# Fitting a minibinder to a DUF4183 domain

A phenylalanine stands out on one strand of the target, a DUF4183 domain-containing protein from Clostridium kluyveri. The starting design, a 78-residue minibinder, laid a helix against this ring and paired its fourth strand with the strand bearing it. All structures and binding changes here were computed, and none was checked by measurement.

Target sequence: MAGIKNFTNSTDKKLAITIYIRDGENPGNTAGTQQFSLDRFETKQITYGNARNIYLNGMNVVSMYDGQVTGEQKFIIQRGSPLDDLFNRNNHIWIKVIENLFDISSSND

Starting binder: MKRKLTEEEKEEVKKEIVQKIFDAQYKKYKEKGEPTKPIVTVPDGELKLRPESEDPPKFGTETLTGKLPNLDNIEVDE

Modelled complex:
């Protein structure tokens, strides 16, 4: 069964999202990327990877408005790190803006 | 015959520019095992990757802010 997560855009800007797929369990190994968008305040359920590749190695979030870009990329170096737990122990990713920077958090539904 | 880009085409080019920057940084991490923090400059503005000031060895964060290039006067064939 592939990976499944809900992503919520808690901002009033359209976001372009890229997730990085882990190959197996080792963060050093990659299985490509997957891209989607979230309109303002939108939640999407995203099915990603495949039966062997259900973990994320990272993501980036991009907002473009009036020629201005704001983006953030987070990537996992060590399995079991706080970021690994954030992405891979929880099924819902929340994206909001704090002080003009993206804040990425997670919870379980 | 030449034409200007549509608004949809401009949006796609801008998305491609940003994603290529992030992909390059991710690839450098995978090849070297270390995050990198380059500064990228584009025409009519400065697009910079800004390093996280607190970058723990267990994961990395890269922040991108700036202006994207103006595509209004770009022309393509047909």

Each round made substitutions in the binder, building on the best design so far and being compared with it.

## The middle of the helix and the neighboring strand

Round 1 combined F22Y, G66N and L68V. The binder's F22 lay across target N60, V62 and G71 through Q73. Its G66 made backbone hydrogen bonds with target V69, and its L68 touched target M64 and V69. The variant was predicted to lose affinity and was dropped. It could not be placed reliably on the target, so no single cause could be identified.

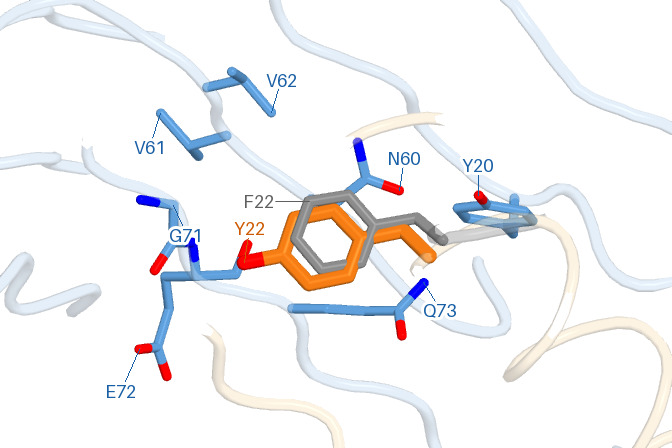
F22Y near target N60, V62 and Q73, with the old side chain gray, the new one orange and target residues blue. Throughout, dashed lines are the polar contacts of just the one model drawn; the text counts only contacts that most of the models share.

Round 2 joined F22Y to Y26F and K58H. The binder's Y26 rested against target Y20 and F75 and hydrogen-bonded to N57, while its K58 bonded through the backbone to target I77 and Q78. With these substitutions, the modelled complex weakened. Its arrangement was uncertain, although phenylalanine necessarily lacked the hydroxyl that tyrosine could offer target N57.

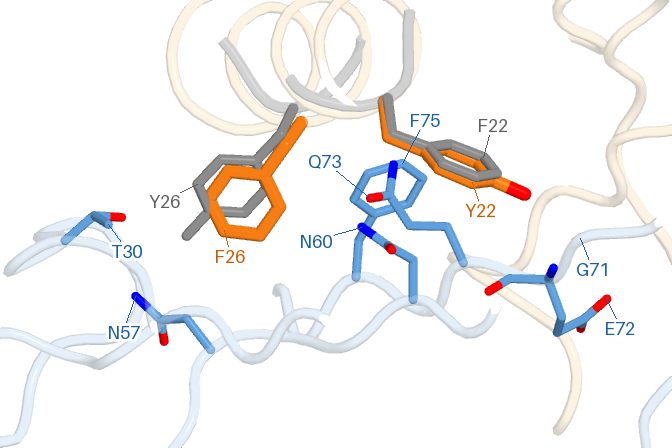
F22Y and Y26F beside target N57, N60, Q73 and F75.

Round 3 tried F22Y with E62V and L68M. The binder's E62 had bonded to target Q73 through both backbone and side chain, and had touched F75. Compared with the best design so far, this set was predicted to reduce affinity. No dependable structure emerged to explain why.

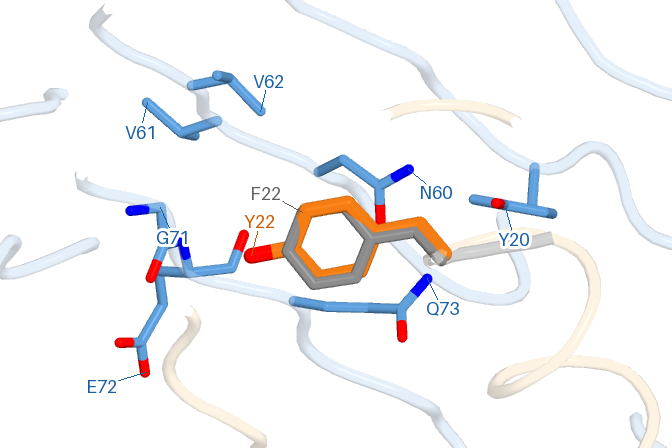
F22Y among target N60, V62, G71 and Q73.

Round 4 brought together F22Y, Y26L and K67Q, changing both central rings of the helix and a lysine that only grazed target G67 and Q68. In the model, the binder appeared much worse at binding, and its position was unresolved. The shared F22Y was becoming a suspect, but it had always had company.

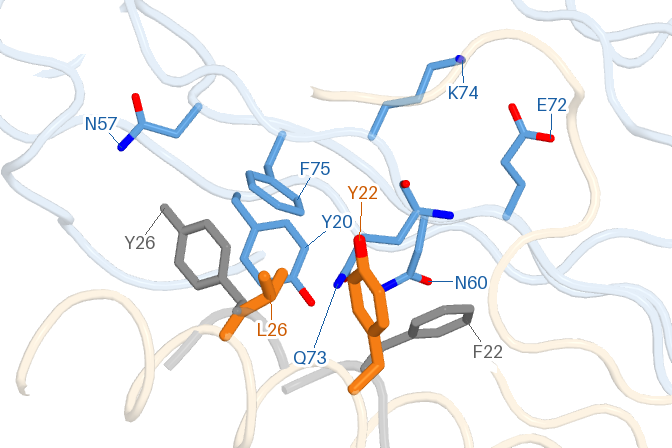
F22Y and Y26L near target Y20, N57, Q73 and F75, with the variant laid onto the earlier design's pose.

Round 5 made E62D alone, shortening the glutamate that met target Q73 and F75. The variant was expected to keep about the same affinity and was not adopted. Aspartate retained the hydrogen bonds to target Q73 but no longer reached F75, suggesting that this ring contact mattered little.

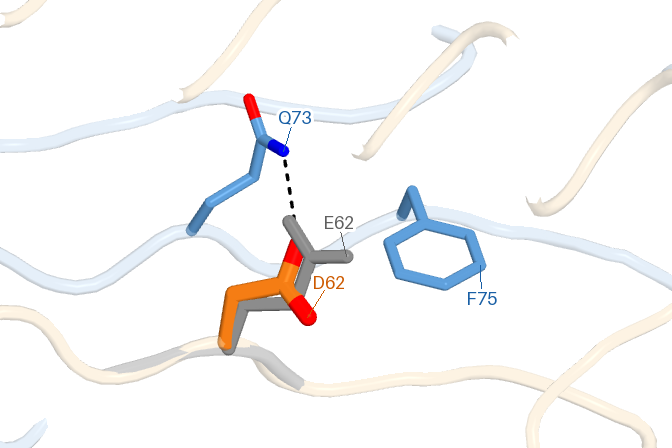
E62D beside target Q73 and F75.

Round 6 combined V18L, F22R and D23S. The binder's V18 touched target V62 alongside F22, and its D23 hydrogen-bonded to target Y20. These substitutions weakened the predicted complex, and the starting design stayed in place. No trustworthy pose was found, though a charged arginine plausibly suited the patch around target V62 less than a flat, nonpolar ring did.

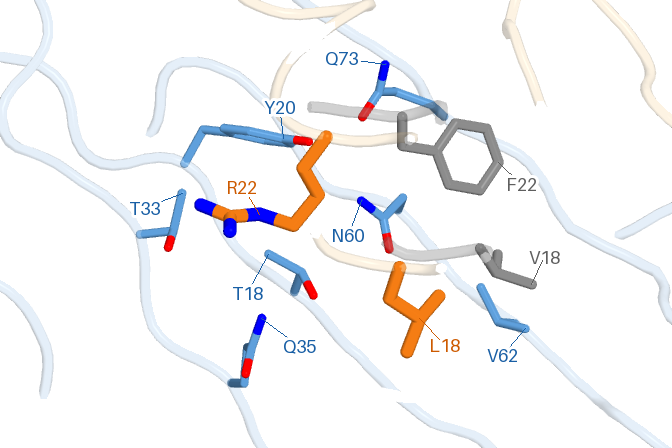
F22R and V18L near target Y20, N60, V62 and Q73, with the variant laid onto the earlier design's pose.

## The paired strand and its flanking loops

Round 7 introduced Y29F, K58E and E62T. The binder's Y29 touched target F75 and I77 and hydrogen-bonded to the I76 backbone. Its K58 lay against target Q78, and its E62 against Q73 and F75. The combination was predicted to enhance affinity and became the best design so far.

The binder's F29 kept the nonpolar contacts without the hydrogen bond, E58 additionally reached target S81, and T62 held only the backbone pairing with target Q73. Threonine favors strands and may have steadied this one, but the round could not apportion credit.

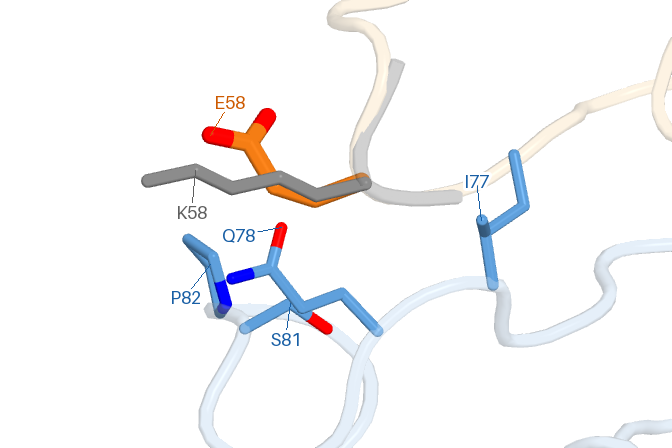
K58E beside target I77, Q78, S81 and P82.

Round 8 applied F29V, G60Y and L68S. The binder's F29 touched target F75 and I77, G60 paired with the F75 backbone, and L68 contacted target M64, G67 and V69. In the model, the binder appeared better at binding, and all three substitutions were carried forward.

The binder's Y60 kept the pairing and added a side chain against target F75, which the smaller V29 still touched. S68 retained its hold on target G67 but left M64 and V69, while binder V18 now met M64 and binder L47 met V69. Covering target F75 more fully may have helped, though no substitution was isolated.

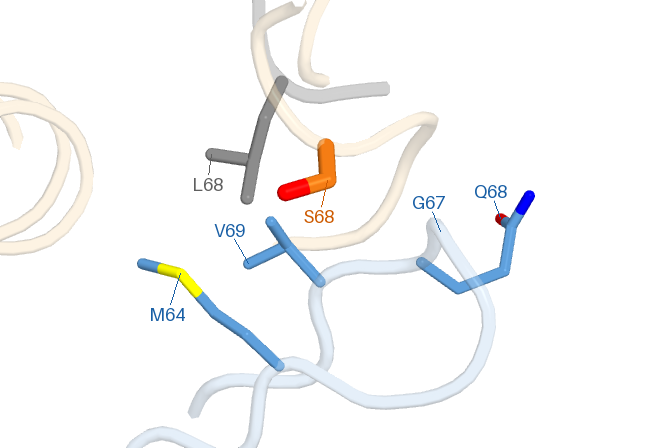
L68S near target M64, G67, Q68 and V69.

## The helix face and strand position 61

Round 9 combined F22H, D23S and L47K, replacing the ring over target V62, the hydrogen-bond partner of target Y20 and the leucine against target V69. The variant was predicted to lose a great deal of affinity and had no reliable placement. Putting polar groups against both target valines was one possible cost.

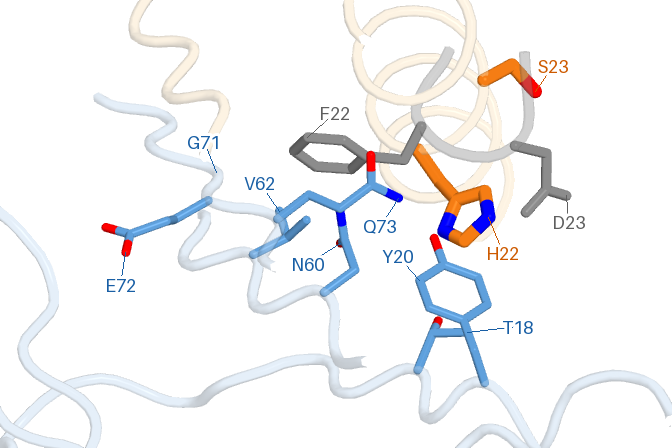
F22H and D23S near target Y20, N60, V62 and Q73.

Round 10 tried K14R, F22Y and T61S. The binder's K14 touched target M64, F22 occupied its usual patch, and T61 lay against target E72 and K74, hydrogen-bonding to the latter. The computed complex weakened sharply.

The binder's R14 still touched target M64, and Y22 added hydrogen bonds to the backbone of target G71 and E72. S61 bonded to target E72 and K74 but lost threonine's close packing. New hydrogen bonds need not repay the cost of removing polar groups from water, which may have been the trouble here.

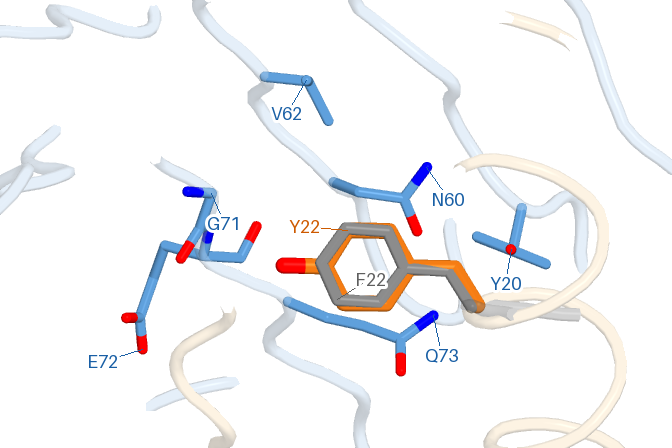
F22Y against target N60, V62, G71, E72 and Q73.

Round 11 combined Y26A, V29H and T61S. The binder's Y26 spanned target Y20, N57 and F75, V29 touched F75, and T61 met target E72 and K74. The set was predicted to reduce affinity greatly.

Both new helix residues still touched target F75, and S61 behaved as before. However, A26 could not bond to target N57, and binder Q19 and K30 lost hydrogen bonds too. Removing the large ring probably loosened the helix's fit, although T61S was shared with the previous round and may have contributed.

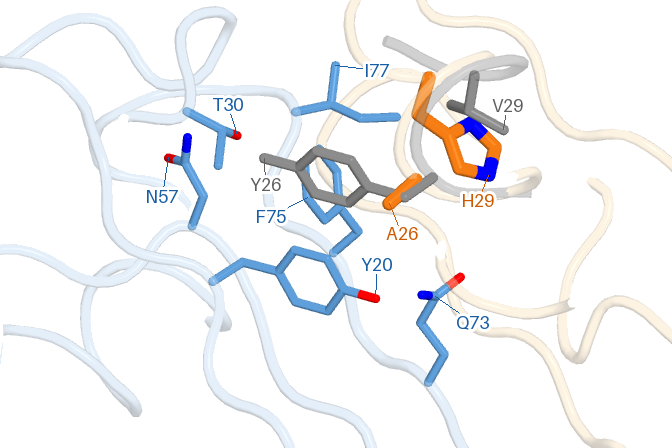
Y26A and V29H near target Y20, N57 and F75.

Round 12 made V18E, T61Q and S68H. The binder's V18 sat against target V62 and M64, T61 against E72 and K74, and S68 against G67. In the model, the binder appeared far worse at binding, with no settled pose. Burying glutamate against nonpolar side chains was a plausible but untested explanation.

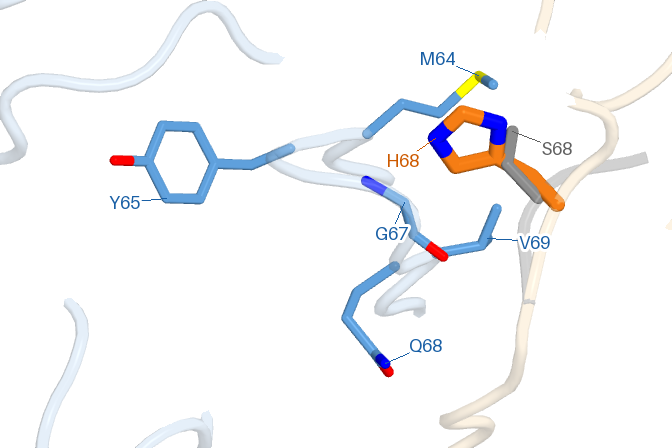
S68H near target M64, G67, Q68 and V69.

Round 13 combined K14Y, T61K and S68L, at positions touching target M64, the E72 and K74 pair, and G67, respectively. The variant was predicted to lose affinity, so the round 8 design remained.

The binder's Y14 stayed on target M64, K61 formed a salt bridge with target E72, and L68 regained target M64 and V69. Meanwhile binder V18 and L47 lost those same nonpolar partners, and Q19 lost its bond to target N60. The new contacts seemed to displace existing ones.

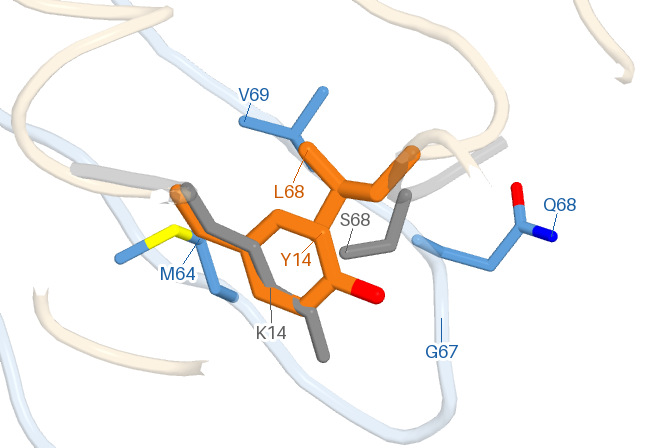
S68L and K14Y around target M64, G67 and V69.

## The strand end near the target's short helix

Round 14 made F59M alone, replacing a ring that touched target P82 and L83. Owing to this substitution, the modelled complex strengthened, and the variant became the best design so far. Methionine touched only target L83. The contacts did not explain the gain, though a flexible side chain may have fitted more comfortably there.

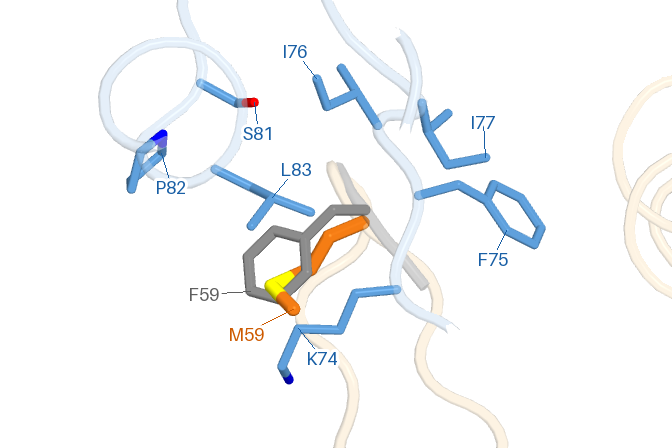
F59M near target S81, P82 and L83.

Round 15 tested E58K, restoring the original lysine where glutamate touched target Q78 and S81. It was predicted to reduce affinity and was discarded. Lysine kept the backbone bonds and the contact with target Q78 but missed S81. This isolated reversal suggested that glutamate had contributed in round 7, perhaps through that contact or its charge.

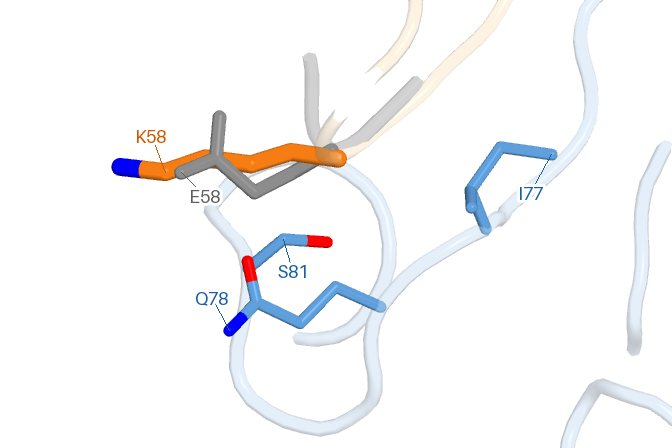
E58K beside target I77, Q78 and S81.

## Along the helix and across to the strand

Round 16 made K14Q alone, where lysine rested on target M64. In the model, this appeared to leave the binder much worse at binding. Glutamine still touched target M64, and binder K15 joined it, so the contacts offered no clear explanation. Lysine's charge or reach might have mattered, although arginine had not rescued round 10.

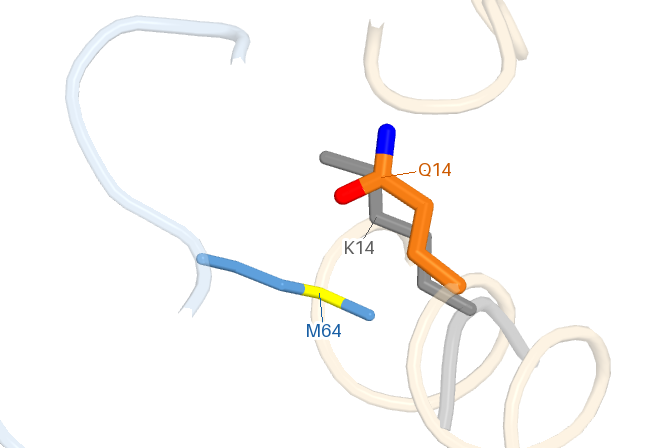
K14Q beside target M64.

Round 17 combined Y26F, M59F and L64N. The binder's Y26 by now hydrogen-bonded to target T30 as well as N57, M59 touched target L83, and L64 paired with and rested on target G71. The variant was expected to lose much of its affinity and could not be positioned with confidence. Undoing round 14 likely cost something, and the missing hydroxyl or leucine may have added to it.

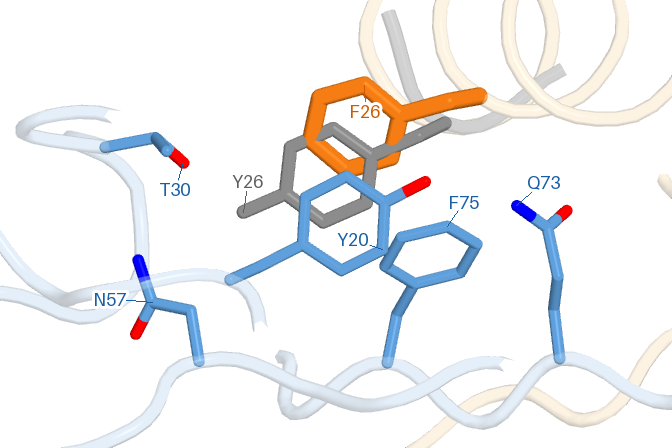
Y26F near target Y20, T30, N57 and F75.

Round 18 introduced Q25N, K30F and K67L. The binder's Q25 only brushed target Q73, and K67 skimmed target G67 through V69. Its K30 touched target F75 and hydrogen-bonded to the backbone of P27 and I76. The predicted complex weakened greatly.

The binder's N25 bonded to target Q73, L67 paired with target V69, and F30 touched target P27, G28, F75 and I77. Yet the lysine's hydrogen bonds vanished, as did those from binder Q19 to target Y20 and N60. The added nonpolar contact apparently did not replace these polar anchors.

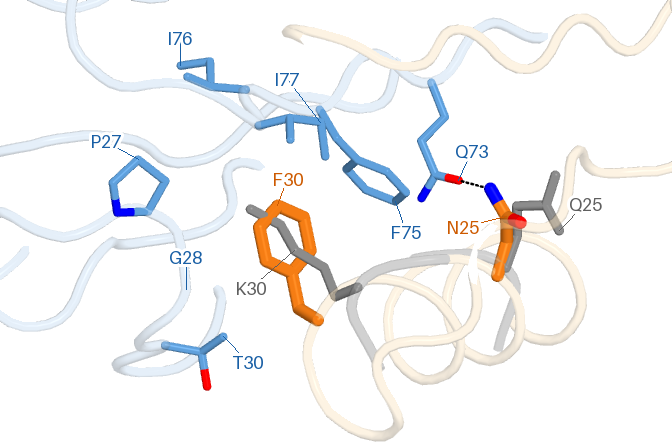
K30F and Q25N near target P27, Q73, F75 and I76.

## What the predictions favor at this site

The best design overall came from round 14 and carried Y29V, K58E, F59M, G60Y, E62T and L68S. Its interface was modelled confidently, and it was predicted to bind far better than the start.

Final binder: MKRKLTEEEKEEVKKEIVQKIFDAQYKKVKEKGEPTKPIVTVPDGELKLRPESEDPPEMYTTTLTGKSPNLDNIEVDE

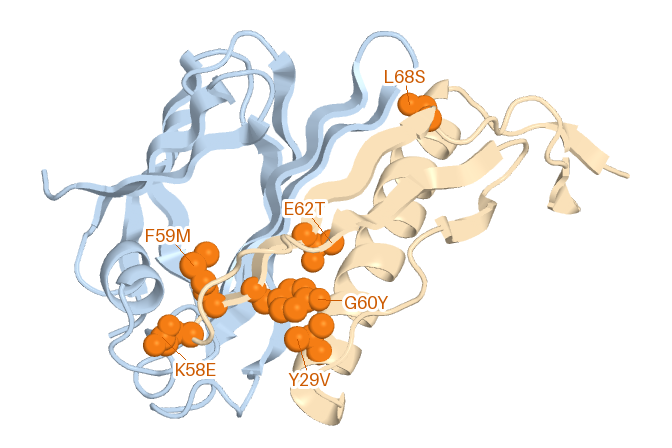
The final complex, with the target pale blue, the binder pale orange and side chains that differ from the start as orange spheres.

The predictions favored a binder strand paired by its backbone along the target from G67 to Q78, with binder Y26, V29, K30 and Y60 surrounding target F75. On the helix, they favored phenylalanine at 22 over target V62, a small nonpolar residue at 18, and tyrosine at 26 to reach target T30 and N57. Binder Q19, D23 and K30 supplied polar anchors, and T61 lay against target E72 and K74. These preferences were inferred from contacts and grouped substitutions.

The firmest evidence came from single substitutions, which favored lysine over glutamine at binder position 14, glutamate over lysine at 58, and methionine over phenylalanine at 59. Binder position 62 seemed to need mainly its backbone pairing, and serine sufficed at 68.

The predictions argued against more polar replacements for binder F22, removal of the Y26 hydroxyl, and charges facing target V62 or V69. They also discouraged adding bulk or hydrogen bonds at the expense of the helix's existing anchors.